Designing a Minibinder for an AraC Effector-Binding Domain

How does a small helical protein hold a surface that is partly oily and partly charged? Our target, an AraC effector-binding domain-containing protein from Alphaproteobacteria, presents nonpolar helical and loop surfaces bordered by acidic side chains. A binder must cover the first without stranding the second away from water.

The target sequence: MLTLPTIVERAAQPYVAIRKRVTIPFDAVIGPTMDAMFAAVKAKALQPVGPAFFKYNIVNMPDLEIEFGVPVGTQVASDGQLIGGTLPAGRYAQTTYWGHYDNLMDVNAILIGWAKEKGLAWDAIAGNDGDHFAARLEIYPNSPDEEPDPDKWETTVAIKIRD

The 80-residue starting binder: NERKKEQLKQLAALLVQFYKNGNIETAKKVLRFIVSFIKRNGENIEESIKSFPEEVREIMYEVASKSDDEDVRKLLEILQ

Modelled complex:
Amino acid sequence: MLTLPTIVERAAQPYVAIRKRVTIPFDAVIGPTMDAMFAAVKAKALQPVGPAFFKYNIVNMPDLEIEFGVPVGTQVASDGQLIGGTLPAGRYAQTTYWGHYDNLMDVNAILIGWAKEKGLAWDAIAGNDGDHFAARLEIYPNSPDEEPDPDKWETTVAIKIRD
Amino acid sequence: NERKKEQLKQLAALLVQFYKNGNIETAKKVLRFIVSFIKRNGENIEESIKSFPEEVREIMYEVASKSDDEDVRKLLEILQ
Repeated sequence: MLTLPTIVERAAQPYVAIRKRVTIPFDAVIGPTMDAMFAAVKAKALQPVGPAFFKYNIVNMPDLEIEFGVPVGTQVASDGQLIGGTLPAGRYAQTTYWGHYDNLMDVNAILIGWAKEKGLAWDAIAGNDGDHFAARLEIYPNSPDEEPDPDKWETTVAIKIRD
Repeated sequence: NERKKEQLKQLAALLVQFYKNGNIETAKKVLRFIVSFIKRNGENIEESIKSFPEEVREIMYEVASKSDDEDVRKLLEILQ
């Protein structure tokens, strides 16, 4: 299932994450990185205030820079592998999808196609090493560990729009 | 219910938009999601598809004919 794409206003959101440079496919990186991120969050007695997410910082297919993180209540200084950051406030184009993760490239393509037809521009800058996004998110309210039915896996794709 | 009918109408509008703009690959993905949405909500596929306007059904036929998705291709029998 897929919600109709929409524009939402988001407040600035502090987060912590582990940053990785990866190449598609990166499935083998996800589990260990998420485990390390949550272990660091627990070790610092931080309290997540929402679901985990992937933040795609640099897209140069098949190469990516991804932050694997969770939102937190207040800004956190970077420490070791755990970085502190803030998701920018402003307008995001977004959609929510329920189903197997194999369809997420299609979900991204539909959202991007919709935004293009609306005349929207991403908050992104082209660089020599790929496109640098202010915030390009895949948000995971549940995970395969807690939801064994792939048809119930929930993913929100949200991409910051240029103001 | 009325919310589900409105969602289908909006997805159909996206399908038509992508098709008319020549973005057939995105149109295929939208059509696959329309079928999946109908099935997940326990709706009859044939009744739901036949309830769309003729222009939408013609576009569904054209897009389905270009898809390799089995559930999407089943629409060709309904739309003939």

Every structure here is computed, and every verdict on binding comes from prediction, not measurement. The binder meets the site with its first two helices, and each trial edits the running best, initially this starting design.

Do glutamine 17 to asparagine, threonine 26 to methionine and arginine 40 to tyrosine together hurt or help binding? They hurt, by prediction. The original residues touch the target's Glu117, Ile110 and Asp151, respectively. Tyrosine cannot keep arginine's salt bridge, but the variant has no reliable pose, and we cannot single out one edit.

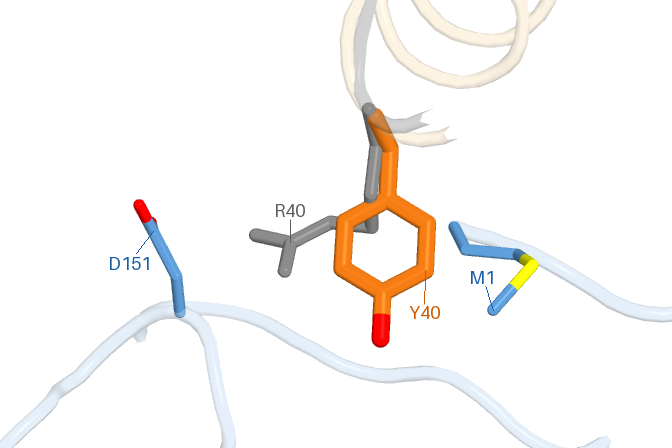
Arginine 40 to tyrosine, overlaid on the earlier pose, with the old side chain gray, the new orange, and the target's Met1 and Asp151 blue. Each close-up shows one of several predicted models, with close polar atoms joined by dashes; the description keeps to bonds found in a majority of the models.

With leucine 11 to phenylalanine, leucine 14 to glutamine and arginine 32 to leucine, would the binder lose grip? Yes, its predicted grip loosens greatly. Leu11 has no steady contact, but Leu14 rests against the target's Leu4 and Trp114, and Arg32 pairs with its Asp106. Making an oily contact polar and removing a charge could both cost something, though the new placement is uncertain.

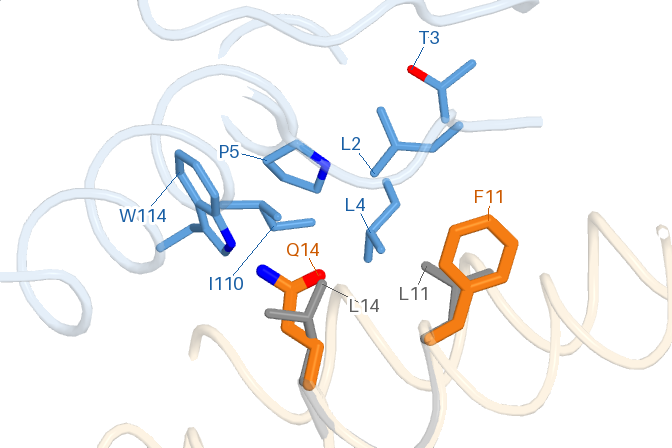
Leucine 14 to glutamine and leucine 11 to phenylalanine, overlaid on the earlier pose near the target's Leu4 and Trp114.

Are glutamine 7 to tyrosine, phenylalanine 18 to tyrosine and lysine 29 to asparagine likely to strengthen binding? No, they are predicted to weaken it. Gln7 only grazes the target, whereas Phe18 covers its Gly113 and Trp114, and Lys29 pairs with its Asp106. Burying a hydroxyl at 18 might be costly, but no dependable pose emerges to check.

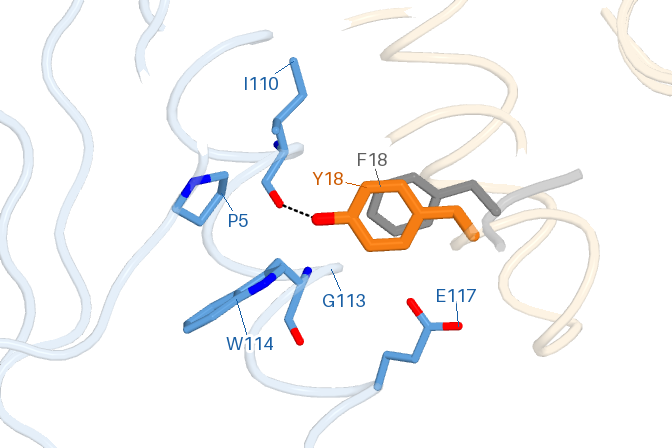
Phenylalanine 18 to tyrosine, with the target's Gly113, Trp114 and Glu117.

Does phenylalanine 33 to valine, on the second helix, hurt or help? Neither, in the prediction. The ring lies against the target's Leu2, Tyr97, Val107 and Ile110, while valine meets only Asp106. The binder shifts and its Phe18 reaches the target's Ile110, perhaps compensating.

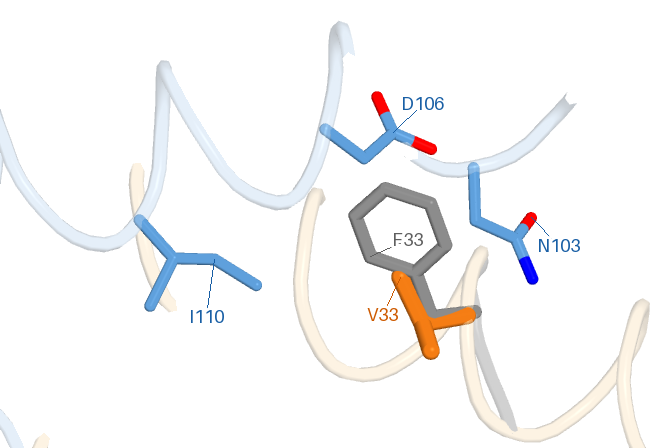
Phenylalanine 33 to valine, with the old binder overlaid on the new pose near the target's Asp106 and Ile110.

Would arginine 32 to asparagine loosen the grip? No, the modelled grip stays about the same. A salt bridge to the target's Asp106 dwindles to a glancing touch, suggesting that this charge pair is dispensable here.

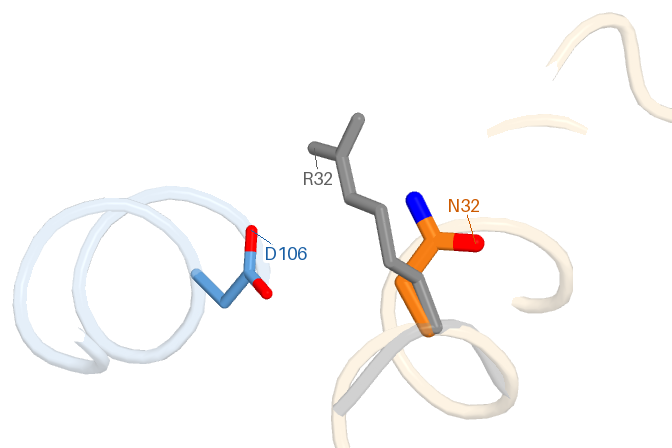
Arginine 32 to asparagine, with the old binder overlaid on the new pose beside the target's Asp106.

Is glutamine 17 to histidine, on the first helix, likely to strengthen binding? No, it is predicted to be about neutral. Histidine adds a hydrogen bond to the target's Glu117, while the binder's Arg40 loses one to the backbone of Asp151, possibly offsetting it.

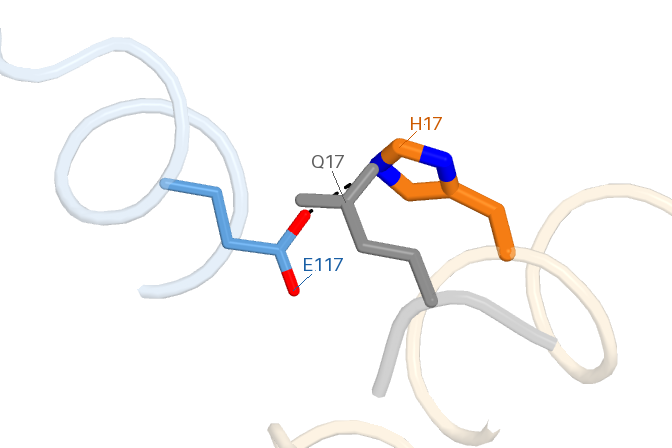
Glutamine 17 to histidine beside the target's Glu117.

Does lysine 29 to glutamate hurt or help? Neither, as computed. A salt bridge with the target's Asp106 becomes a meeting of like charges, and the side chain now leans on Ala109. Water may soften the repulsion.

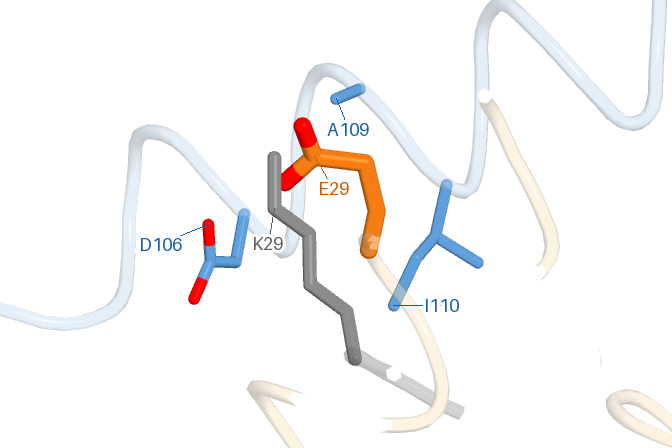
Lysine 29 to glutamate, with the target's Asp106, Ala109 and Ile110.

Would phenylalanine 33 to leucine cost the binder its grip? No, its predicted grip tightens greatly, and this becomes the running best. Leucine gives up the ring's nonpolar partners and sits against the target's Asn103. Meanwhile, the binder's Asn23 gains a hydrogen bond to the backbone of Gly113, and its Ser36 gains one to Asn103. Leucine may let the helix settle better than either the bulky ring or the shorter valine does.

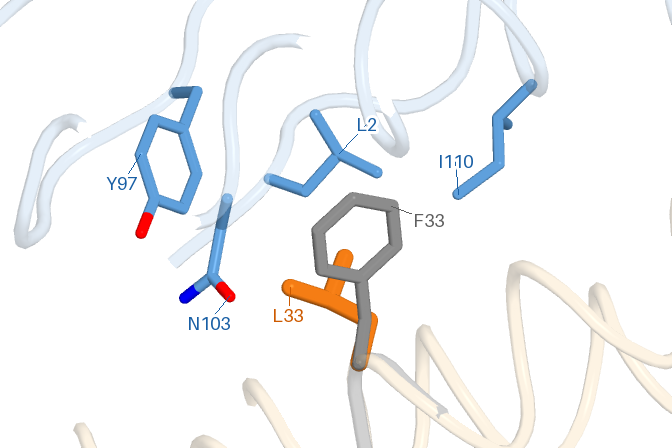
Phenylalanine 33 to leucine, with the old binder overlaid on the new pose near the target's Tyr97, Asn103 and Ile110.

Are asparagine 23 to phenylalanine, leucine 33 to valine and phenylalanine 37 to leucine likely to strengthen binding? No, the prediction is much weaker, with no trustworthy pose. The binder's loop residue Asn23 bonds to the target's Gly113 and Glu117, which a phenyl ring cannot do. The other edits undo the successful leucine and shrink a residue brushing the target's Met1, so blame remains shared.

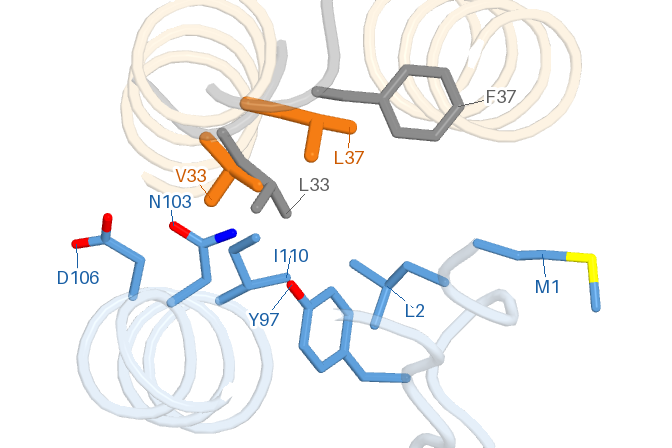
Leucine 33 to valine and phenylalanine 37 to leucine, near the target's Met1 and Asn103.

Do phenylalanine 18 to leucine, threonine 26 to alanine and leucine 33 to isoleucine hurt or help? They hurt badly, by prediction. The originals cover the target's helix from Asn103 to Glu117. Shrinking two and moving the branch of the third may spoil that fit, although the variant's position is unresolved.

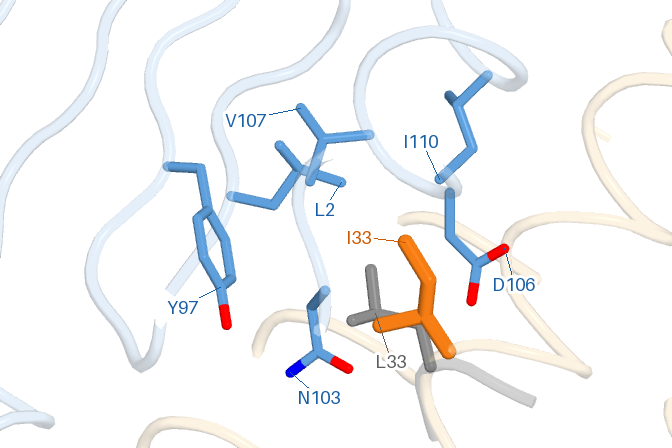
Leucine 33 to isoleucine, near the target's Asn103, Val107 and Ile110.

Would glutamine 7 to isoleucine loosen the grip? Yes, the computed grip loosens greatly. Both side chains touch the target's Met1, so the contacts do not explain the loss.

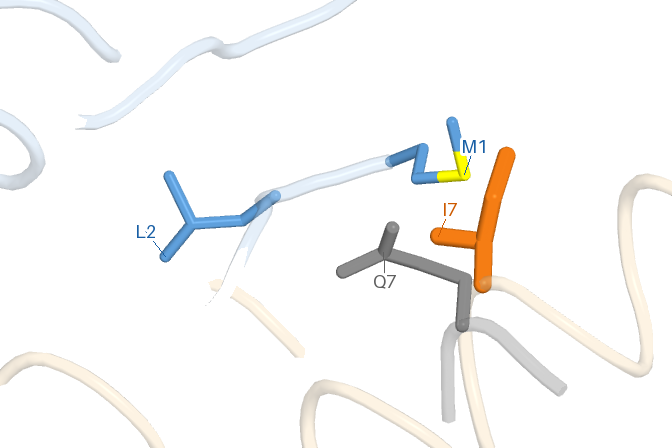
Glutamine 7 to isoleucine beside the target's Met1 and Leu2.

Is lysine 29 to methionine likely to strengthen binding? No, it is predicted to weaken it greatly, leaving no secure pose. Lysine now lies along the target's Ala109 and Ile110. Since glutamate was tolerated in the starting design, this position may need a water-friendly tip more than a positive charge.

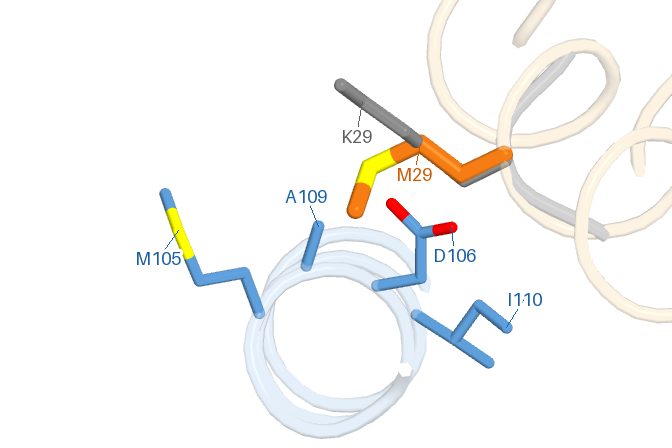
Lysine 29 to methionine, overlaid on the earlier pose near the target's Asp106, Ala109 and Ile110.

Does threonine 26 to leucine, on the second helix, hurt or help? It helps greatly in the prediction, and joins Leu33 in the running best. Threonine touches the target's Ile110 and Gly113, while leucine covers Ala109 and Gly113. Those tiny residues leave room that a larger nonpolar group plausibly fills. Hydrogen bonds also rearrange, with the binder's Arg32 replacing Ser36 at the target's Asn103.

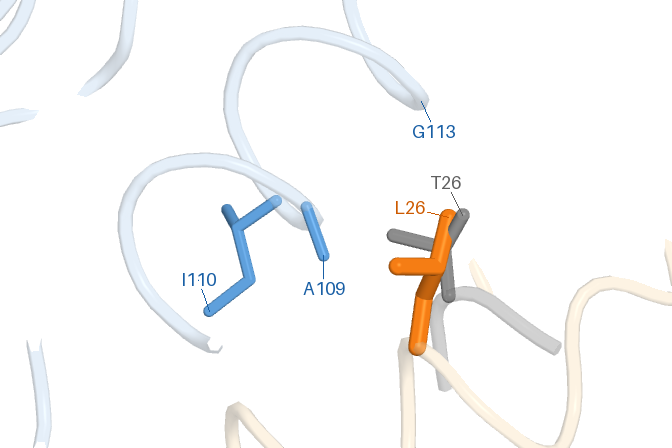
Threonine 26 to leucine, with the target's Ala109, Ile110 and Gly113.

Would glutamine 17 to glutamate loosen the grip? No, the predicted grip hardly changes. A hydrogen bond to the target's Glu117 gives way to repulsion, but a new salt bridge with its Lys118 may balance that.

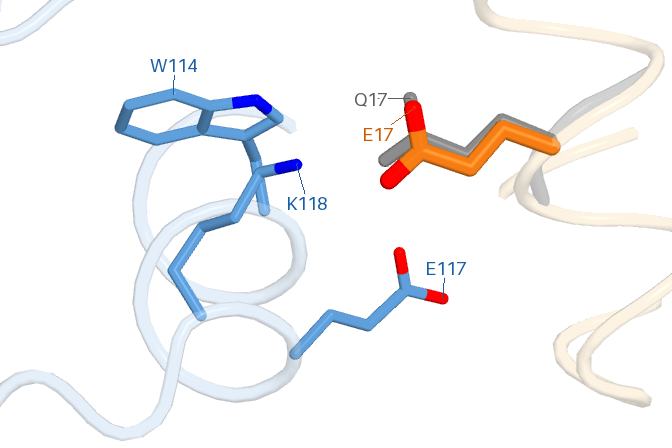
Glutamine 17 to glutamate, with the target's Trp114, Glu117 and Lys118.

Is valine 30 to serine likely to strengthen binding? No, modelled binding is far weaker. Valine presses against the target's Ile110, which small, polar serine scarcely reaches, probably leaving an oily surface poorly covered. The binder's Asn23 also loses its bond to the target's Glu117.

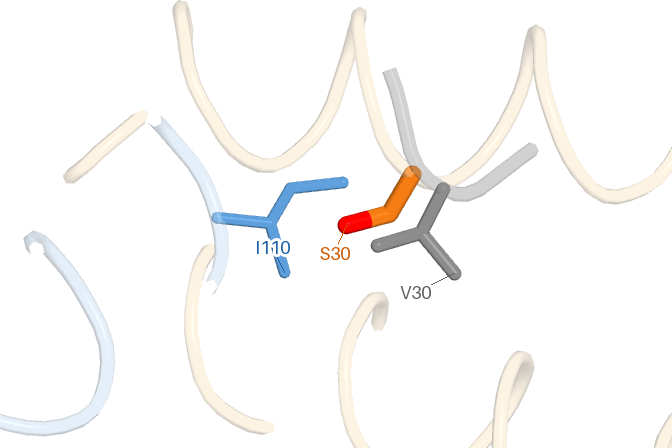
Valine 30 to serine beside the target's Ile110.

Does asparagine 21 to glutamine, on the first helix, hurt or help? It is predicted to hurt greatly. Glutamine still touches the target's Glu117 but loses the hydrogen bond, as does the binder's Gln17. One extra methylene apparently puts the amide out of position.

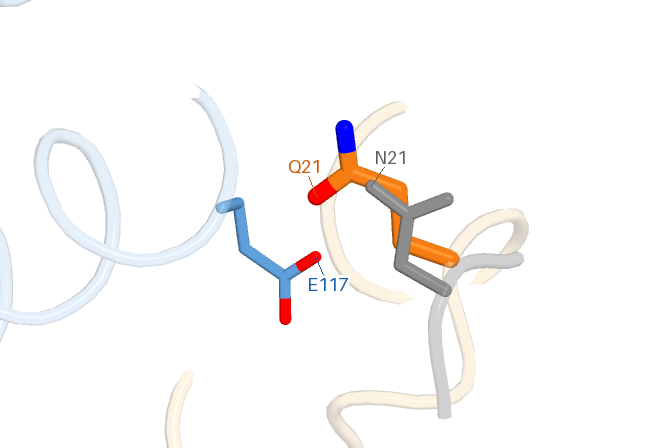
Asparagine 21 to glutamine beside the target's Glu117.

With leucine 11 to isoleucine, glutamine 17 to asparagine and phenylalanine 37 to leucine, would the binder lose grip? Yes, a great deal, as modelled. Asn17 keeps the bond to the target's Glu117, but Ile11 loses the target's Met1 and Leu37 only skims it. Uncovering that methionine is a plausible cause, though no edit is isolated.

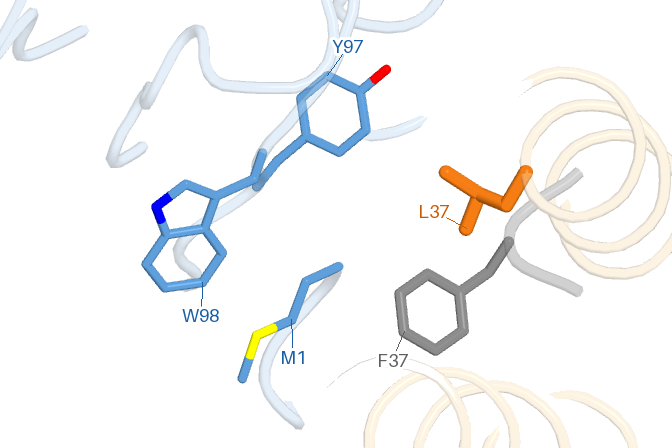
Phenylalanine 37 to leucine, with the target's Met1, Tyr97 and Trp98.

Are leucine 11 to proline, glutamine 17 to glutamate and arginine 40 to lysine likely to strengthen binding? Yes, the prediction improves, and all three are carried forward. Pro11 keeps contact with the target's Met1, Glu17 pairs with its Lys118, and Lys40 retains the salt bridge to its Asp151 while losing a backbone bond to Trp98. The binder's Leu8 now reaches Met1, and its Gln10 bonds to the backbone of the target's Leu4. Proline usually disturbs helices and might reshape this one usefully, but the credit belongs to the combination, with Glu17 neutral alone.

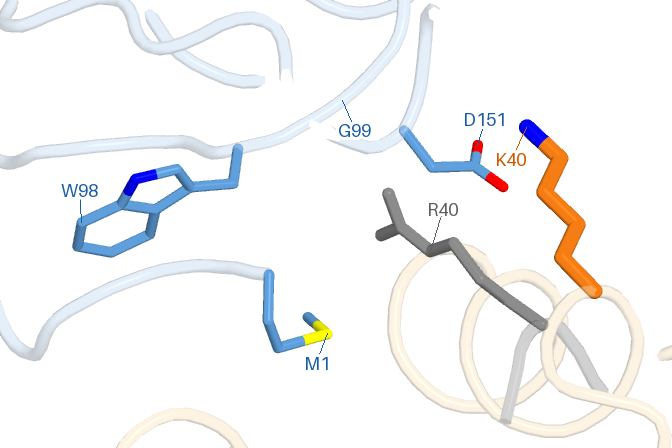
Arginine 40 to lysine, with the target's Met1, Trp98 and Asp151.

The overall best thus carries Pro11, Glu17, Leu26, Leu33 and Lys40, and is predicted to bind far better than the start, with a confidently modelled interface.

Its sequence: NERKKEQLKQPAALLVEFYKNGNIELAKKVLRLIVSFIKKNGENIEESIKSFPEEVREIMYEVASKSDDEDVRKLLEILQ

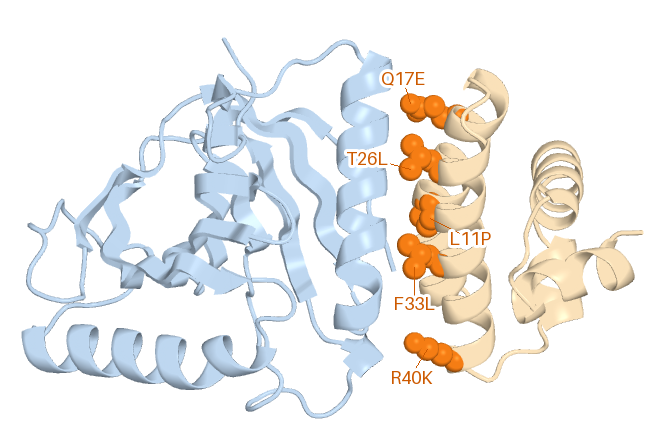
The final complex, with the target pale blue, the binder pale orange, and side chains that differ from the start as orange spheres.

So what does this target want? The predictions favor nonpolar cover along its helix: the binder's Leu26 over Ala109 and Gly113, Val30 against Ile110, and Leu33 beside Asn103. The best design also keeps Phe18 and Leu14 on the target's Trp114 and Leu4, and Phe37 on its Met1, though these were changed only in combinations.

Around that core, they favor the binder's short Asn21 amide at the target's Glu117, with polar side chains at 7 and 29. Binder position 17 tolerates several polar residues, and the best design keeps a positive charge at 40 facing the target's Asp151. The predictions argue against lengthening residue 21, putting serine at 30, or making 7 or 29 oily merely because nonpolar target residues lie nearby.